The target is a type II toxin-antitoxin system RelE family toxin from Ferroplasma acidiphilum.

Target sequence: MTFEIVLTNEAENFIKKCDKDIRNRILKSIRRLEDDPEIEKPLTSILTGLWSLRIVDYRAIYQIKNNKLTVVVIKIGHRKNVY

Starting nanobody, numbered sequentially along the chain: QVQLVESGGGLVQAGGSLRLSCAASGSTSSDNRMGWYRQAPGKERELVAAIDNDGSTNYADSVKGRFTISRDNAKNTVYLQMNSLKPEDTAVYYCNFLKINYGFGFKIRTLYWGKGTPVTVSS

In silico complex, binder last:
């Protein structure tokens, strides 16, 4: 089963502002969620229900909608300030 | 960036009609889906109606036969004709735009929301 990738406006804007090399790394990493959205460990505590995809120094915070086969990428940022 | 501007909300008596409009501008796409959601106080946002660029529609059961969604693709504008309004239709109505982008080497969707337009149906 493959999952559809949906970006929020915030996530899309972040990707558009990245230089080409970083953008390509982010997109390649996000594409892996189409086939394996649980490739990372889920977040805990007040962030329960969310996931964090590691992309070098960046993180993509996402939610898995299993009943809709959809991954919603909520935001992307540098690991020091994305949470 | 896609900007969404809703209009047409307001106060209306039960049994009345309203027509909502939502215009999408900016970096839109020809392959998209537009729709209307609504949220009453203390409740979750729910789908009202959606329409693809080919004209295919989807309606919530609670509005079938009373509401009609349509679009003008040249203007990237979606309309919601709301007839036979009931007090339970009272909510903030949100337009959305689901942009489909193939330019990243694979299919990605981006979801944009309007700010909402309040609709109040009085008895």
């Amino acid at each position: 089963m493959t999952f559809e990738i949906v970006l929020t406006n915030e996530a899309e804007n972040f990707i558009k502002k990245c230089d080409k090399d970083i953008r390509n790394r982010i997109l390649k990493s996000i594409r892996r969620l189409e086939d394996d959205p649980e490739i990372e460990k889920p977040l805990t505590s007040i962030l329960t229900g969310l996931w964090s995809l590691r992309i070098v120094d960046y993180r993509a915070i996402y939610q898995i909608k299993n009943n809709k086969l959809t991954v919603v990428v909520i935001k992307i940022g540098h690991r020091k300030n994305v949470y | 960036q896609v900007q969404l501007v809703e209009s047409g909300g307001g106060l209306v008596q039960a049994g009345g009609s309203l027509r909502l409009s939502c215009a999408a501008s900016g970096s839109t796409s020809s392959d998209n889906r537009m729709g209307w959601y609504r949220q009453a106080p203390g409740k979750e946002r729910e789908l009202v109606a959606a329409i693809d660029n080919d004209g295919s529609t989807n309606y919530a059961d609670s509005v079938k036969g009373r509401f009609t969604i349509s679009r003008d693709n040249a203007k990237n504008t979606v309309y919601l004709q709301m007839n036979s309004l009931k007090p339970e239709d009272t909510a903030v109505y949100y337009c959305n735009f689901l942009k489909i982008n193939y330019g990243f080497g694979f299919k990605i969707r981006t979801l944009y929301w309007g700010k909402g337009t309040p609709v109040t149906v009085s008895s």

All structures and binding changes here are computed, not measured.

## Step 1: Thr110Tyr

Thr110, in the binder's CDR3 loop, touches the target's Leu7 and hydrogen-bonds to its Glu12. What does Thr110Tyr do?

Computed binding goes down, and the starting design remains the running best. The variant has no reliable pose; the larger ring may be hard to fit in this version of the loop.

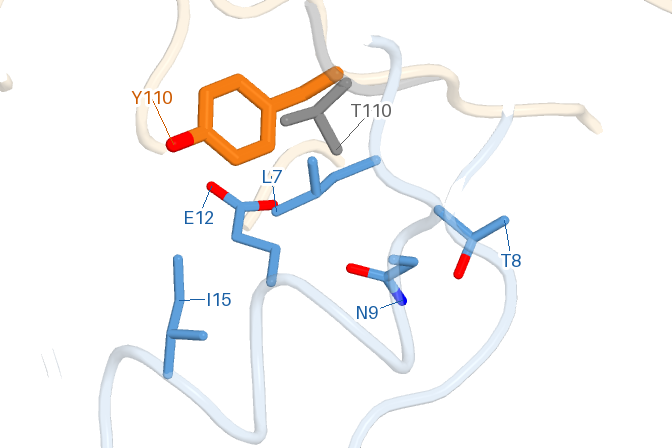
Thr110Tyr near target Leu7 and Glu12, with the old side chain gray, the new one orange and target residues blue. Here and below, any dashes link polar atoms that lie close in one sampled model; a bond that most other predictions lack is treated as absent in the text.

## Step 2: Arg109Thr

Binder Arg109 forms a salt bridge with target Glu4, lies against Val6 and pairs its backbone with Ile5 and Leu7. How does Arg109Thr fare?

It brings a predicted gain and becomes the running best. Threonine keeps the backbone pairing and the Val6 contact, while binder Lys107 takes over the salt bridge. Binder Phe106 loses target Glu34, and binder Thr110 loses Leu7. Arginine's charge seems dispensable when a neighbor can reach Glu4.

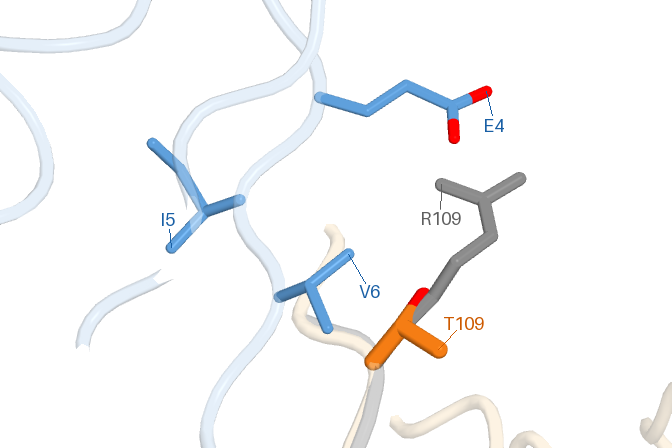
Arg109Thr beside target Glu4, Ile5 and Val6.

## Step 3: Gly105Tyr and Lys107Arg

The backbone of binder Gly105 hydrogen-bonds to target Arg31, and Lys107 pairs with target Glu4. What follows from Gly105Tyr with Lys107Arg?

A large predicted loss follows, with no dependable pose. Arginine preserves the charge, so losing glycine's flexibility is a plausible cause, but neither swap is tested alone.

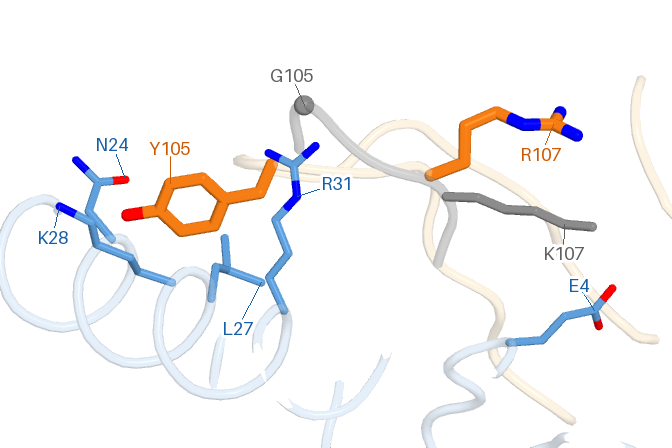
Gly105Tyr and Lys107Arg laid onto the earlier pose, with target Glu4, Leu27 and Arg31.

## Step 4: Gly105Gln and Ile108Phe

Binder Gly105 bonds to target Arg31, while Ile108 rests on target Leu7. How do Gly105Gln and Ile108Phe compare with the running best?

The pair is inferior by the score, and its placement is uncertain. A stiffer turn or a crowded ring could be responsible.

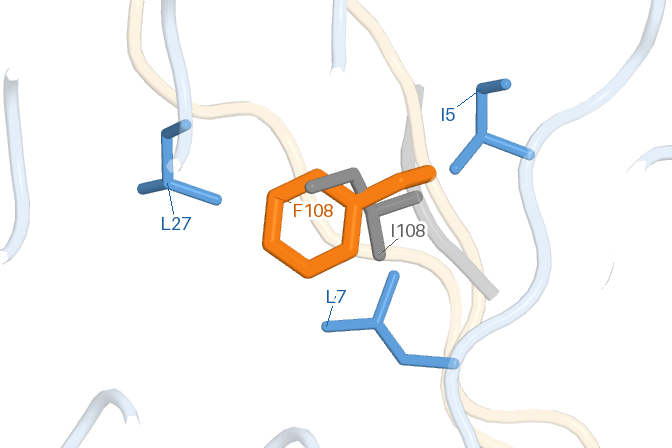
Ile108Phe near target Ile5, Leu7 and Leu27.

## Step 5: Phe106Met and Tyr112Ala

Binder Phe106 sits against target Ile5, Leu27 and Arg31, and binder Tyr112 lies on target Asn9 and hydrogen-bonds to Glu12. What happens with Phe106Met and Tyr112Ala?

Computed binding goes down sharply, and no trustworthy pose emerges. Removing both rings probably costs packing surface, though their shares cannot be separated.

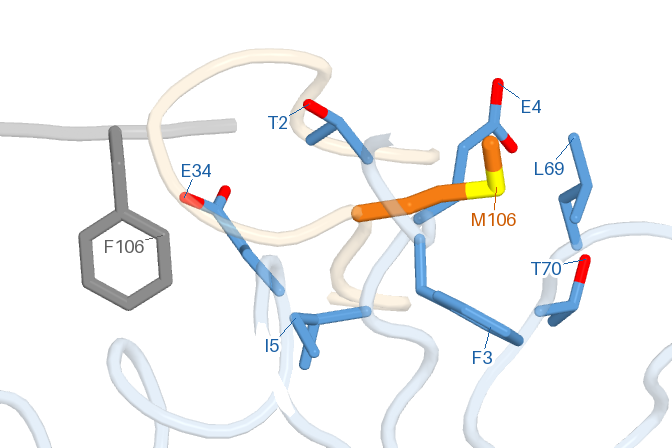
Phe106Met laid onto the earlier pose, near target Phe3, Ile5 and Glu34.

## Step 6: Thr110Tyr beside Thr109

In the running best, binder Thr110 touches and hydrogen-bonds to target Glu12. What does Thr110Tyr do in this setting?

Computed binding is about level, and the swap is not kept. Tyrosine bonds to Glu12 and leans on target Asn9. The contrast with step 1 suggests that its fit depends on the neighbor at 109.

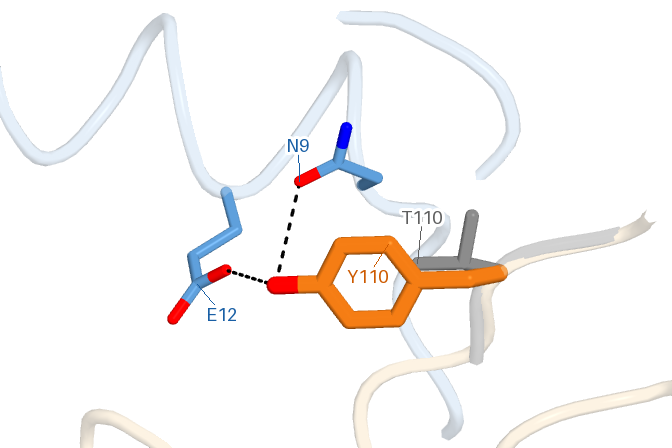
Thr110Tyr with target Asn9 and Glu12, the old binder laid onto the new pose.

## Step 7: Tyr112Phe

Binder Tyr112 covers target Asn9 and hydrogen-bonds to Glu12. What if Tyr112Phe removes its hydroxyl?

The two designs are comparable by the score, and tyrosine stays. Phenylalanine still covers Asn9 but loses the hydrogen bond, so the ring appears to matter more than the hydroxyl.

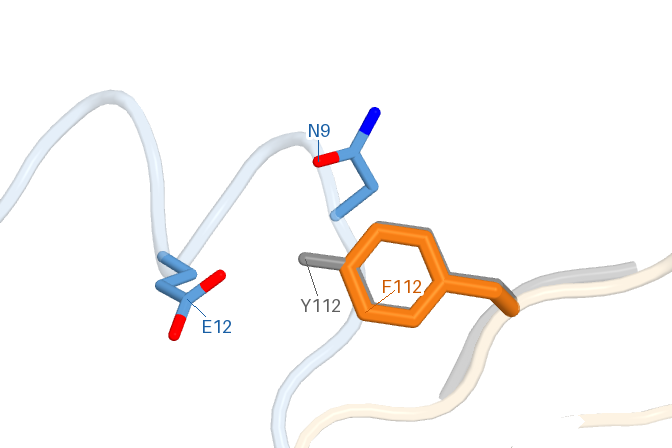
Tyr112Phe beside target Asn9 and Glu12.

## Step 8: Ile108Lys

Binder Ile108 makes a nonpolar contact with target Leu7. How does Ile108Lys fare?

It is computed to be strongly unfavorable, with no settled pose. A charge likely pays a high price for leaving water to sit against leucine.

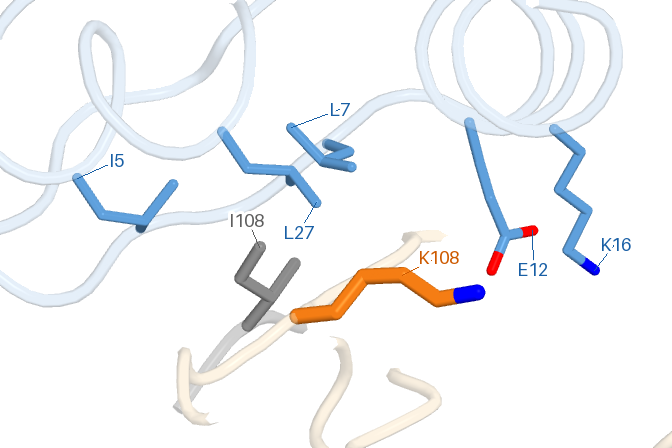
Ile108Lys laid onto the earlier pose, with target Leu7, Glu12 and Lys16.

## Step 9: Phe104Arg and Tyr112Glu

Binder Phe104 touches target Leu27, and Tyr112 meets target Asn9 and Glu12. What comes of Phe104Arg with Tyr112Glu?

The predicted loss is large, and the binder cannot be placed reliably. Arginine may suit the nonpolar Leu27 poorly, glutamate may repel Glu12, or both.

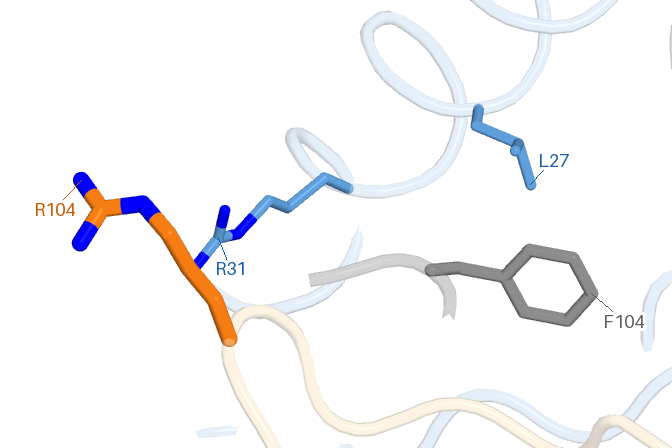
Phe104Arg laid onto the earlier pose, near target Leu27 and Arg31.

## Step 10: Ile108Phe and Tyr112Arg

With binder Ile108 on target Leu7 and Tyr112 on target Asn9 and Glu12, what do Ile108Phe and Tyr112Arg do?

The variant is far inferior by the score and lacks a convincing pose. Arginine could in principle pair with Glu12, but any such benefit seems outweighed by the missing ring or the extra bulk at 108.

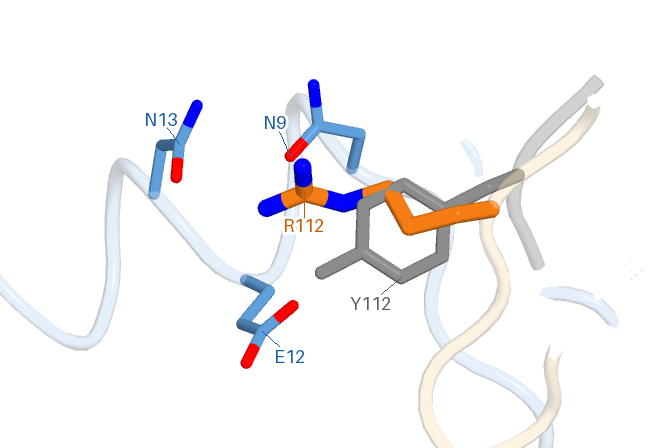
Tyr112Arg near target Asn9, Glu12 and Asn13.

## Step 11: Tyr112Gly

Tyr112Gly removes the binder side chain that meets target Asn9 and Glu12. How does the prediction respond?

Computed binding goes down steeply, leaving no clear pose. Since phenylalanine is tolerated here, the likely cause is the lost ring, perhaps along with a looser backbone.

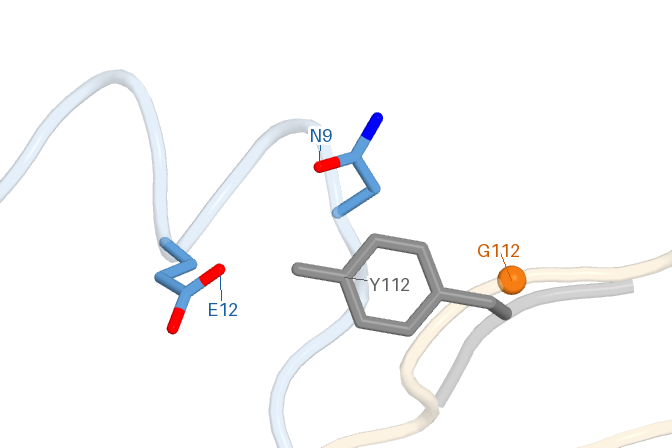
Tyr112Gly laid onto the earlier pose, with target Asn9 and Glu12.

## Step 12: Phe106Leu

Binder Phe106 nestles against target Ile5, Leu27 and Arg31. What does Phe106Leu change?

Predicted binding hardly moves, and phenylalanine stays. Leucine keeps Ile5 and Arg31 and trades Leu27 for Leu7, suggesting that this site accepts nonpolar bulk without a ring.

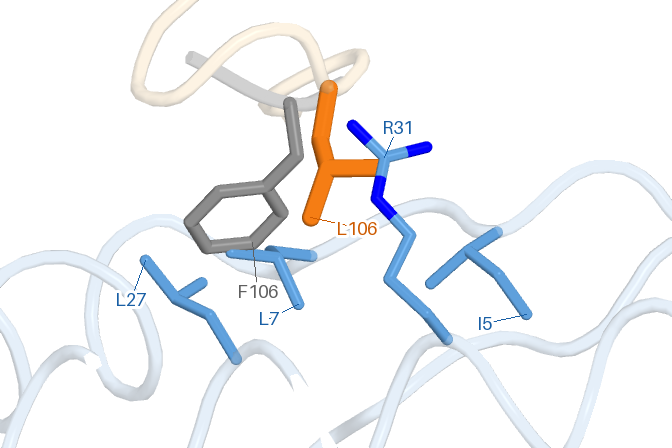
Phe106Leu among target Ile5, Leu7, Leu27 and Arg31, the old binder laid onto the new pose.

## Step 13: Ile108Glu

Ile108Glu puts a negative charge where the binder touches target Leu7. What is the result?

The swap is computed to be highly unfavorable, and the pose is unresolved. With both charges faring badly, the site probably needs a nonpolar side chain.

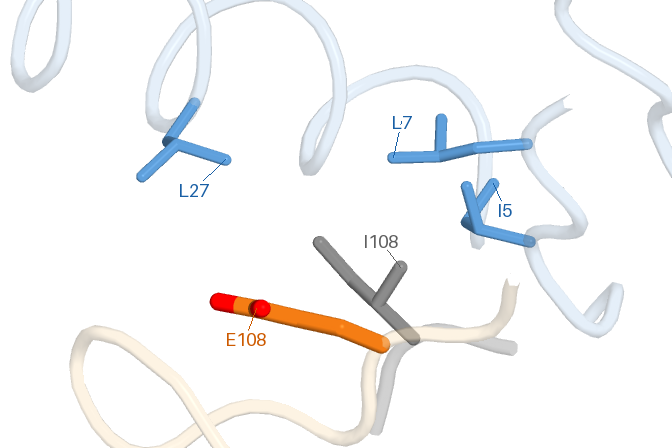
Ile108Glu laid onto the earlier pose, near target Ile5, Leu7 and Leu27.

## Step 14: Asp31Ile and Thr109Tyr

Asp31, in the binder's CDR1, has no lasting target contact, while Thr109 touches target Val6 and pairs with the backbone of Ile5 and Leu7. How do Asp31Ile and Thr109Tyr fare?

Computed binding goes up, and both enter the running best. Tyr109 keeps those contacts and also lies against and hydrogen-bonds to target Glu4, which loses its salt bridge to binder Lys107. Binder Asn101 gains a hydrogen bond to target Glu12, Phe106 regains target Glu34, and Ile108 reaches target Ile5. Ile31 makes no consistent contact, so tyrosine is the likelier contributor, though it is not tested alone.

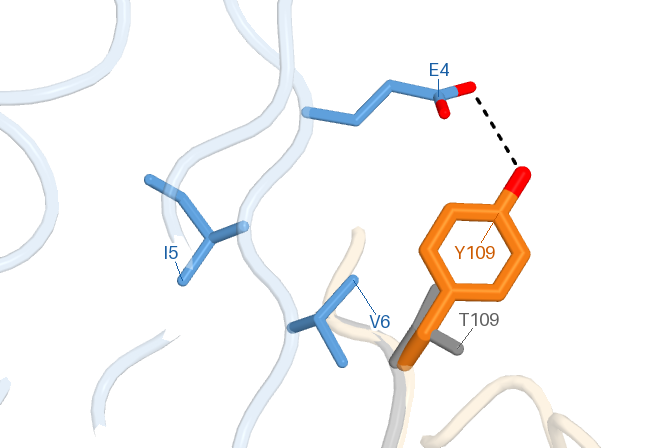
Thr109Tyr beside target Glu4, Ile5 and Val6.

## Step 15: Thr110Trp

Binder Thr110 still touches and hydrogen-bonds to target Glu12. What does Thr110Trp do?

It causes a large predicted loss. Tryptophan presses on target Leu7 and Glu12, but the hydrogen bonds to Glu12 from binder positions 110 and 101 disappear. Binder Ile108 also loses target Ile5, while Gly105 gains a backbone bond to target Arg31. Threonine and tyrosine can each offer Glu12 a hydroxyl, whereas tryptophan may cover the charge without satisfying it.

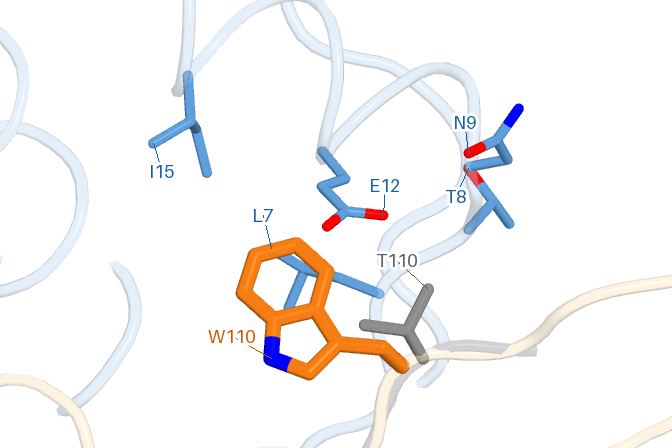
Thr110Trp near target Leu7, Asn9 and Glu12.

## Step 16: Asn32Asp and Asp54Gly

Neither Asn32 in the binder's CDR1 nor Asp54 in its CDR2 touches the target consistently. What do Asn32Asp and Asp54Gly do?

The pair is far superior by the score and is carried forward. Neither new residue makes a stable target contact, but binder Arg33 now forms a salt bridge with target Glu4. The swaps may reposition the loops, though the contacts do not reveal how, or which swap matters.

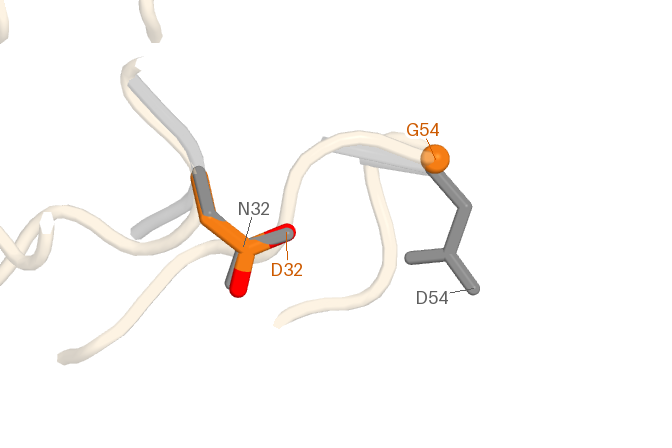
Asn32Asp and Asp54Gly, with no target residue close enough to be drawn.

## What this target wants

The overall best carries Asp31Ile, Asn32Asp, Asp54Gly and Arg109Tyr. It shows a large predicted gain over the start, and its interface is modelled with confidence.

Final sequence: QVQLVESGGGLVQAGGSLRLSCAASGSTSSIDRMGWYRQAPGKERELVAAIDNGGSTNYADSVKGRFTISRDNAKNTVYLQMNSLKPEDTAVYYCNFLKINYGFGFKIYTLYWGKGTPVTVSS

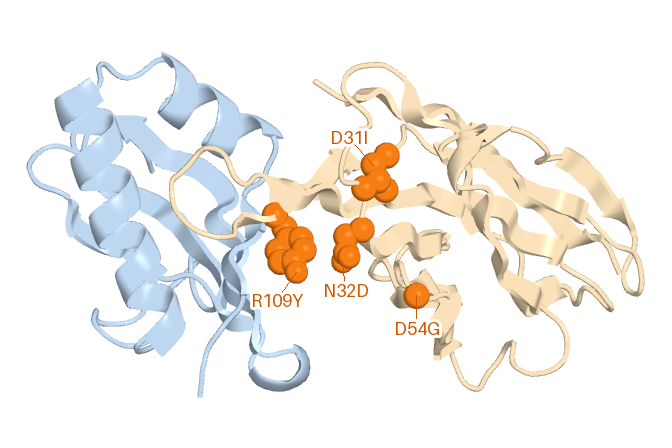
The final complex, with the target pale blue, the binder pale orange and side chains that differ from the start as orange spheres.

The predictions favor a CDR3 that pairs its backbone with target Ile5 and Leu7 through binder positions 109 and 111. Nonpolar side chains lie alongside: Phe104 near target Ile15 and Leu27, phenylalanine or leucine at 106 against target Arg31, and Ile108 on target Ile5 and Leu7. An aromatic ring at 112 covers target Asn9.

They also favor partners for the target's acids: binder Tyr109 and Arg33 for Glu4, and binder Thr110 and Asn101 for Glu12. They disfavor a charge at 108, tryptophan at 110 and loss of the ring at 112. Replacing Phe104 or Gly105, or putting phenylalanine at 108, also looks risky, although those predicted losses come only from paired swaps.